The target was a bacterial HTH gntR-type domain-containing protein.

Target sequence: MIQLNYRDARPIYEQVRDGLRHLVVTGALQAGDKLPSVRALASSLAINPNTIQRAYESLEQEGYLYTVAGKGSFAAPQADVNAARRDRLLREFDASAAELLFLGMTAGELAGRLEAAARQTVREERSYD

Starting nanobody (both chains numbered sequentially): QVQLVETGGGLVQTGGSLRLSCKASGRLFFFQTMGWFRQAPGKERDFVAKIGISGRKITYADSVKGRFTISRDNASNMVYLLMNNLKPEDTAVYYCAAKDLLFPRPSPDLGMDYWGQGTQVTVSS

The predicted pose of the binder on its target:
């Protein structure tokens, strides 16, 4: 039986995809790290392997994973992120920022949040030291 | 559902060494950050060491740096704590703990989603 977060309304493959992307973006998975096979992860989560396959394929299309035939799937270096993905993220960022400003947040408050996010990323990198 | 079982505790003299082991079962171990915590009598549970899913991101409490080494073996679903140069103040129940990075639980205890039952380590003078 699947033990996923039932309060999350997204399809299961999106939950897996977004969770794995988060691990790559935060550095919990580093470039060249090998991911579990589709079968192993599907078995561990007790879900259809096609669901995991869709998530891995989506992440590969986005540039977060790459596949080596006969070897498996691996976390990609940051430089391989798909340009279309980046453009979509920028459009979403702009739309969210506009709505937050409408709701009364100041531009200074938004800038502060971005600076805090940048500091958190630097701290995570330095935790290896 | 994750189950964690610690072994390797026992009685050891000051300056001695022990290696604790933790076997994880249930969900896929690869996506779990693993850690060791300890609880001395009458005290709260304290952080000891943490190791990331790749095995490269490691954090130690200041009190154990240079003496303790955490490691993991993803092929066998094991995490280890090698404890060298043990001191009487290291006496505690040692707990293996895990955090699922893929599907974390809301409101985790000390930042961890799953806990073992603990193993006693006693360091005599």
């Amino acid at each position: 039986m699947i033990q996923l977060n039932y309060r999350d309304a997204r399809p299961i493959y999106e939950q897996v995809r977004d969770g794995l992307r988060h691990l790559v973006v935060t550095g919990a998975l580093q470039a060249g790290d090998k991911l579990p096979s589709v079968r192993a992860l599907a078995s561990s989560l007790a879900i259809n392997p096609n669901t995991i396959q869709r998530a891995y394929e989506s992440l590969e299309q986005e540039g977060y994973l790459y596949t080596v035939a006969g070897k498996g799937s691996f976390a990609a270096p940051q430089a391989d992120v798909n340009a279309a993905r980046r453009d979509r993220l920028l459009r979403e960022f702009d739309a969210s920022a506009a709505e937050l400003l409408f709701l009364g947040m100041t531009a200074g408050e938004l800038a502060g949040r971005l600076e805090a996010a940048a500091r958190q990323t630097v701290r995570e990198e330095r935790s290896y030291d | 559902q994750v189950q964690l079982v610690e072994t390797g505790g026992g009685l050891v003299q000051t300056g001695g060494s022990l290696r604790l082991s933790c076997k994880a079962s249930g969900r896929l171990f690869f996506f779990q950050t693993m850690g060791w915590f300890r609880q001395a009598p009458g005290k709260e549970r304290d952080f000891v060491a943490k190791i990331g899913i790749s095995g490269r991101k490691i954090t130690y409490a200041d009190s154990v740096k240079g003496r303790f080494t955490i490691s993991r073996d993803n092929a066998s679903n094991m995490v280890y704590l090698l404890m060298n140069n043990l001191k009487p103040e290291d006496t505690a129940v040692y707990y293996c703990a895990a955090k699922d990075l893929l599907f974390p639980r809301p409101s985790p205890d000390l930042g961890m989603d799953y806990w073992g039952q603990g193993t006693q380590v006693t360091v005599s003078s």

All structures and binding effects described here were computed, not measured.

## Design 1: Position 55

Gly55Glu, in CDR2, made predicted binding stronger than that of the starting nanobody. Neither residue held a steady contact with the target, so any benefit was probably indirect. Neighbouring Ser54 gained a hydrogen bond and packing with target Gln30, while binder Leu28 lost a backbone hydrogen bond to target Ser44. This design became the reference.

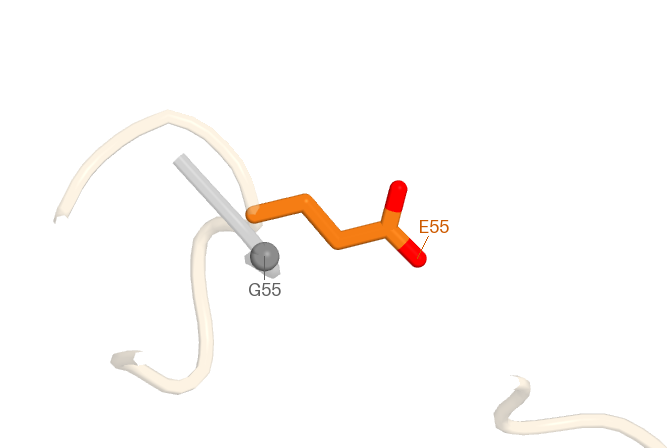
Gly55Glu has no target residue near enough to draw; close-ups show old side chains in gray, new ones in orange and target residues in blue. Throughout, dashed lines are the polar contacts of just the one model drawn; the description keeps to bonds found in a majority of the models.

## Design 2: Positions 28, 56 and 103

With Leu28Met/Arg56Ser/Phe103Ser, predicted affinity fell sharply, and no reliable complex emerged. In the reference, Leu28 lay against target Leu45, Arg56 bonded to target Gln30 and Asp33, and Phe103 contacted target Leu4, Val16 and Leu45. Serine could supply neither a salt bridge nor a large nonpolar surface, though the individual costs could not be separated.

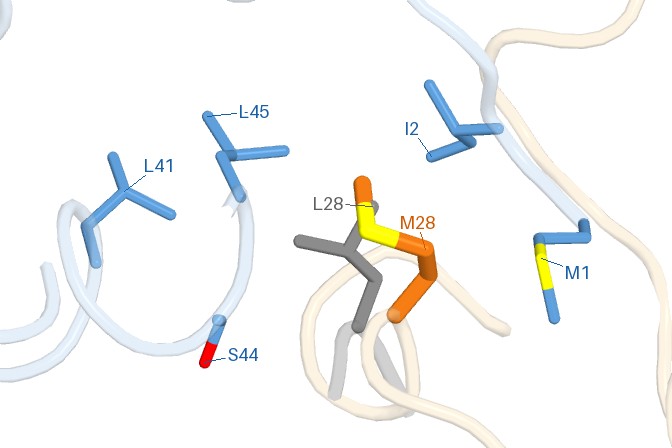
Leu28Met beside target Leu41, Ser44 and Leu45.

## Design 3: Positions 54 and 101

Ser54Leu/Leu101Pro ranked far lower and could not be placed confidently on the target. Leucine lacked the hydroxyl with which Ser54 could hydrogen-bond to target Gln30 and Asp33. Leu101 had only grazed target Leu23 and Ala28, but proline restricts the backbone and may have distorted CDR3.

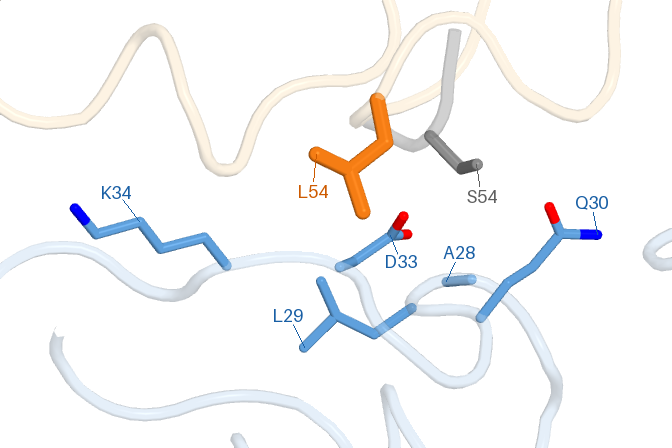
Ser54Leu, overlaid on the earlier pose, with target Gln30 and Asp33.

## Design 4: Position 33

Thr33Glu left predicted binding essentially unchanged. Neither side chain at this CDR1 position engaged the target steadily, which probably explained why the added charge was tolerated. The replacement was not adopted here.

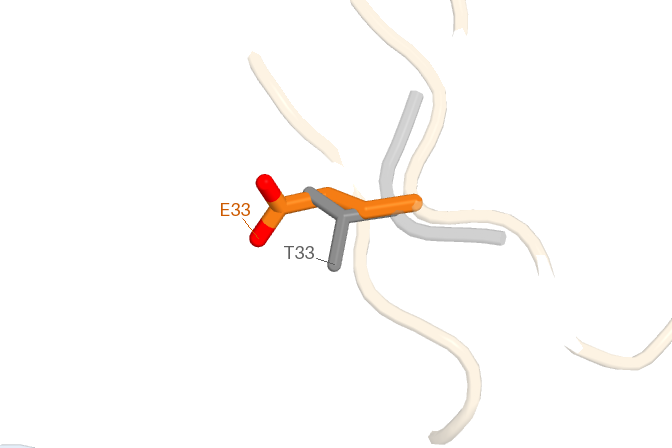
Thr33Glu, with no target residue within drawing range.

## Design 5: Positions 54 and 58

Predicted binding was weaker with Ser54Asn/Ile58Tyr. Asn54 kept the hydrogen bond to target Asp33 but not the one to Gln30, and binder Arg56 stopped packing against Gln30. Tyr58 reached target Tyr128, which isoleucine had not, and binder Leu28 gained contacts with target Pro36 and Leu41. These gains apparently did not offset the losses.

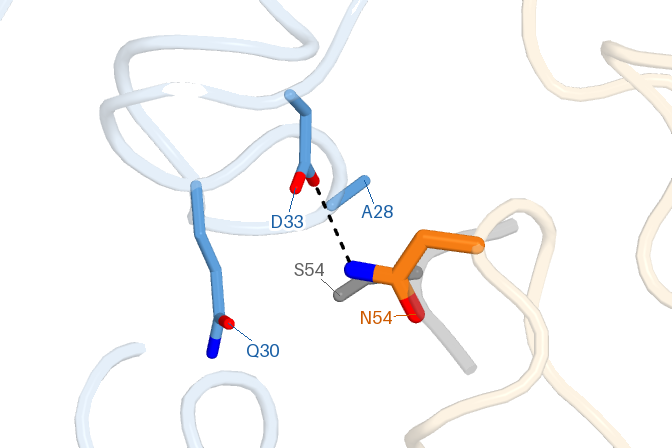
Ser54Asn near target Ala28, Gln30 and Asp33.

## Design 6: Position 30

Phe30Val lowered predicted affinity. The CDR1 phenylalanine had spanned target Leu29 and Pro36, whereas valine reached only Pro36. Since both side chains are hydrophobic, the result suggested that this site also required size.

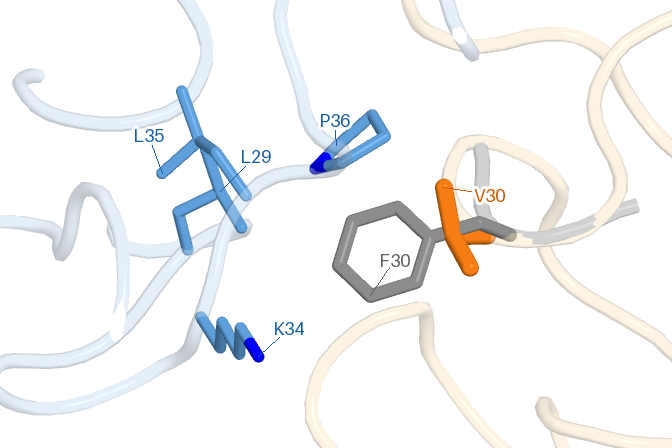
Phe30Val against target Leu29 and Pro36.

## Design 7: Positions 59, 101 and 103

Thr59Asn/Leu101Val/Phe103Gly ranked lower than the reference. Positions 59 and 101 made only glancing contacts before and after, but glycine gave up the packing of Phe103 against target Leu4, Val16 and Leu45. The nanobody shifted, and its Arg56 lost hold of target Gln30. Removing the ring was a plausible cause, although it was not tested alone.

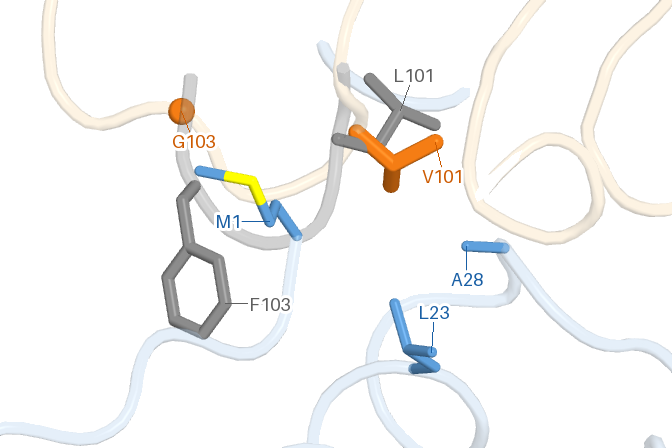
Phe103Gly and Leu101Val near target Met1, Leu23 and Ala28, with the old binder overlaid on the new pose.

## Design 8: Positions 31, 101 and 103

Phe31Ile/Leu101Tyr/Phe103Asn gave much weaker predicted binding, with no dependable pose. Phe31 had nestled among target Leu20, Leu23, Pro36 and Leu41. Shrinking it while making position 103 polar probably stripped away much of the hydrophobic contact, and the bulkier Tyr101 may have contributed.

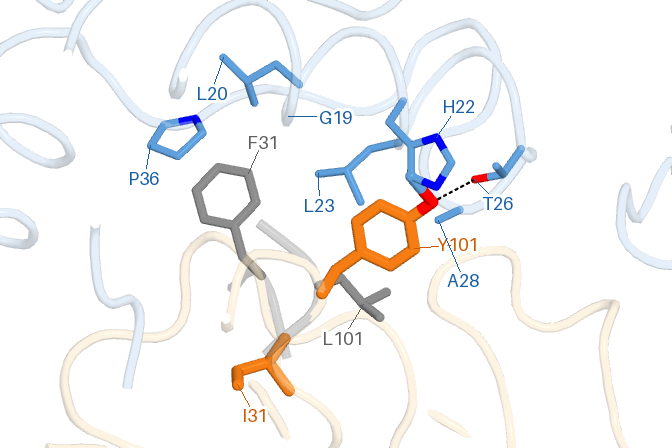
Leu101Tyr and Phe31Ile around target Leu20, Leu23 and Pro36.

## Design 9: Positions 33 and 57

Predicted affinity rose with Thr33Glu/Lys57Leu. Glu33 again made no steady contact. Lys57 had rested against target Gln30 and Glu124, whereas leucine lay against Ala28 and Gln30, a setting that may have suited a nonpolar side chain. The gain came although binder Ser54 and Arg56 lost their hydrogen bonds to Gln30. Because Thr33Glu alone had been neutral, Lys57Leu was the likely source, by itself or together with Glu33. Both were carried into the new reference.

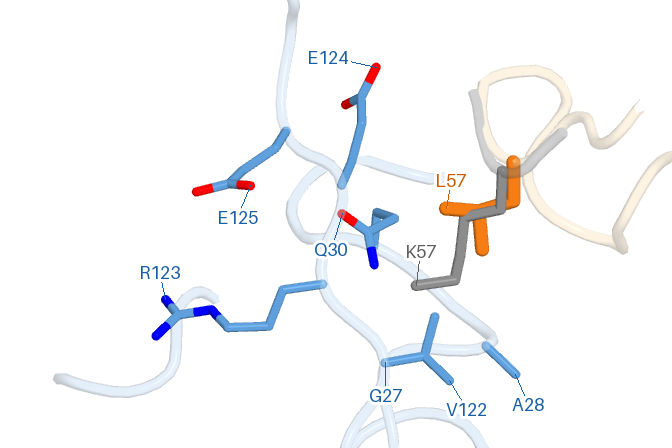
Lys57Leu among target Ala28, Gln30 and Glu124.

## Design 10: Positions 50 and 58

Lys50Arg/Ile58Arg ranked about level with the reference and was set aside. Neither original CDR2 residue had a steady target contact. Arg58 merely brushed target Arg126, and Arg50 brought a like charge close to it, so neither found a complementary partner.

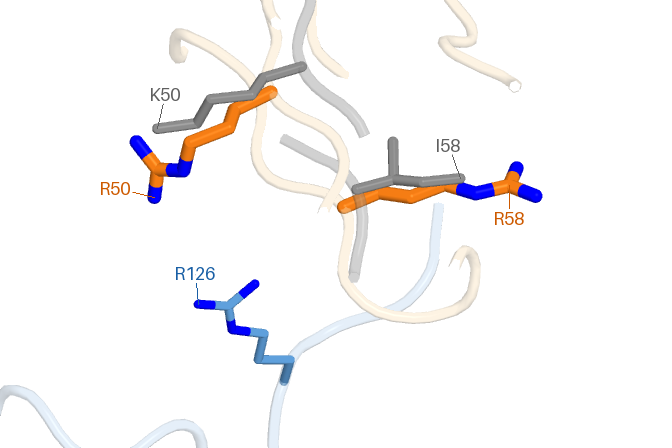
Lys50Arg and Ile58Arg near target Arg126.

## Design 11: Positions 55, 58 and 59

Glu55Ala/Ile58Arg/Thr59Gly strengthened predicted binding. None of the replaced residues had held the target steadily, and Ala55 did not either. Arg58, however, formed a main-chain hydrogen bond with the backbone of target Asp129, while Gly59 lightly touched Tyr128 and Asp129.

Other binder residues also engaged this C-terminal tail: Glu33 hydrogen-bonded to Tyr128, Lys50 bonded to Ser127, and Leu57 exchanged its contact with target Ala28 for one with Tyr128. Glycine may have made room for the tail, but no replacement could be credited individually. This design became the reference.

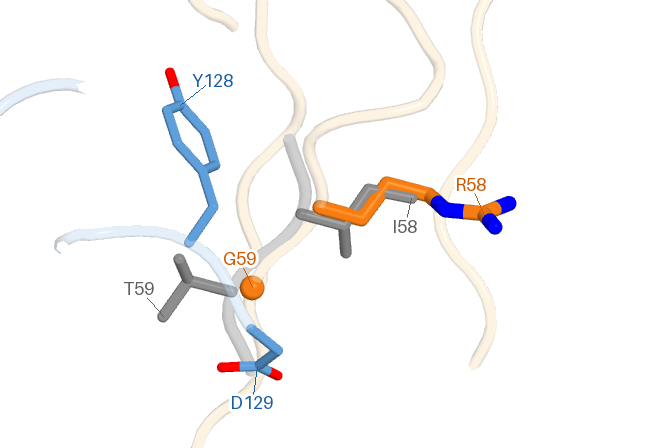
Thr59Gly and Ile58Arg alongside target Tyr128 and Asp129.

## Design 12: Positions 27, 30 and 101

For Arg27Glu/Phe30Thr/Leu101Trp, predicted affinity dropped steeply and the binding mode was left uncertain. Arg27 had leaned on target Ser44, and Phe30 had covered target Leu29 and Pro36. Threonine presumably lacked reach, as valine had, while the charge reversal at 27 and the large ring at 101 may have added to the loss.

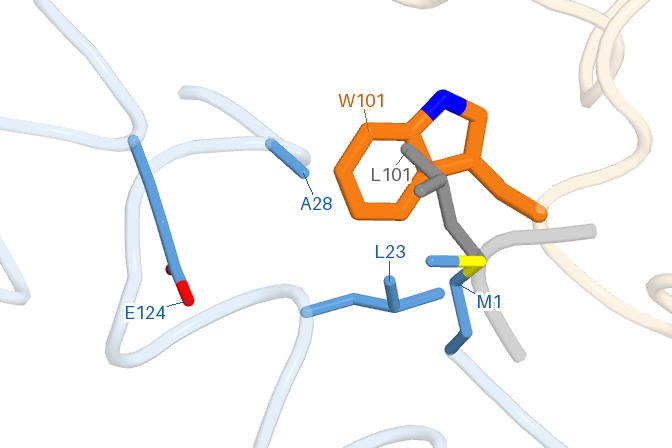
Leu101Trp near target Met1, Leu23, Ala28 and Glu124.

## Design 13: Positions 58 and 102

Arg58Asp/Leu102Trp weakened predicted binding. Leu102 had fitted against Gly19 and Leu20 of a target helix, but tryptophan met target Ile2, Leu4 and Leu45 instead, and the pose moved. Binder positions 58 and 60 lost their backbone hydrogen bonds to target Asp129. Either crowding by tryptophan or repulsion between Asp58 and the acidic tail could have been responsible.

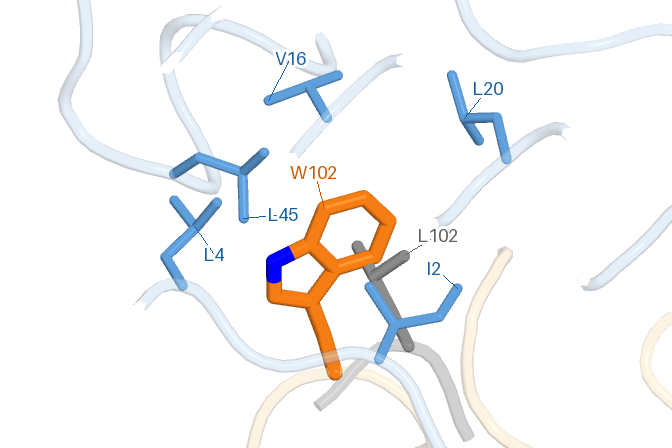
Leu102Trp with target Ile2, Leu4, Leu20 and Leu45, the old binder overlaid on the new pose.

## Design 14: Positions 27, 57 and 102

Arg27Tyr/Leu57Tyr/Leu102Tyr ranked much lower, yielding no trustworthy model of the complex. Tyrosines replaced the side chains touching target Ser44, Gln30 and Tyr128, and Gly19 and Leu20, respectively. The leucine sites may have been too tight for rigid rings, but without a pose this remained conjecture.

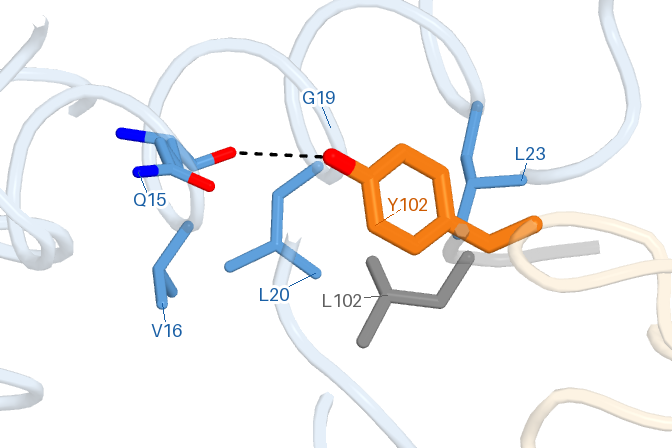
Leu102Tyr beside target Val16, Gly19, Leu20 and Leu23.

## Design 15: Position 52

With Gly52Ala in CDR2, predicted affinity fell. Alanine pressed against target Tyr128, which glycine had only skimmed, and binder Lys65 gained a salt bridge to target Asp129. These added contacts did not explain the decline; the methyl group may have strained the loop or crowded the tail.

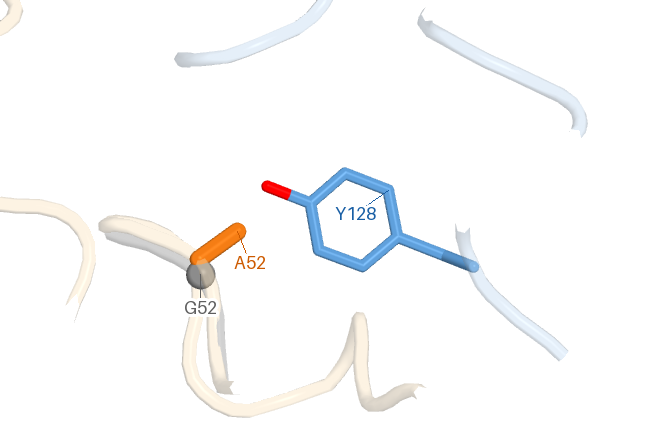
Gly52Ala next to target Tyr128.

## The final nanobody

Design 11 was the best overall and ranked far higher than the start, with a moderately confident predicted interface. It carried Thr33Glu/Gly55Ala/Lys57Leu/Ile58Arg/Thr59Gly.

Final sequence: QVQLVETGGGLVQTGGSLRLSCKASGRLFFFQEMGWFRQAPGKERDFVAKIGISARLRGYADSVKGRFTISRDNASNMVYLLMNNLKPEDTAVYYCAAKDLLFPRPSPDLGMDYWGQGTQVTVSS

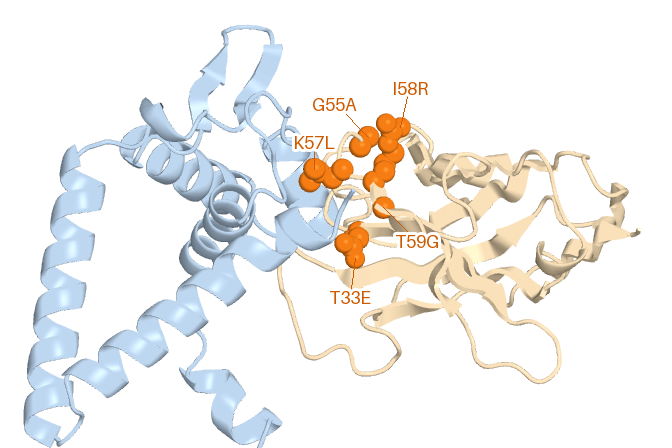
The final complex, with the target in pale blue, the binder in pale orange and side chains that differ from the start as orange spheres.

The predictions favored keeping a hydrophobic core in CDR1 and CDR3: binder Phe30 on target Leu29 and Pro36, Phe31 among Leu20, Leu23, Pro36 and Leu41, Leu102 on Gly19 and Leu20, and Phe103 on Gln15 and Val16. Every design that shrank one of these phenylalanines, enlarged Leu102 or changed Leu101 ranked lower, although only Phe30 was tested alone.

At the polar edge, the favored arrangement paired target Asp33 with a small hydrogen-bond donor, Ser54, and a positive charge, Arg56, while Leu57 lay against target Gln30 and Tyr128. The target's tail was held by binder Glu33, Lys50 and the backbone at 58 and 60, with glycines at 52 and 59. The predictions thus argued for preserving the nonpolar core and leaving room for the tail, avoiding extra bulk at 52 and, more tentatively, an acidic residue at 58.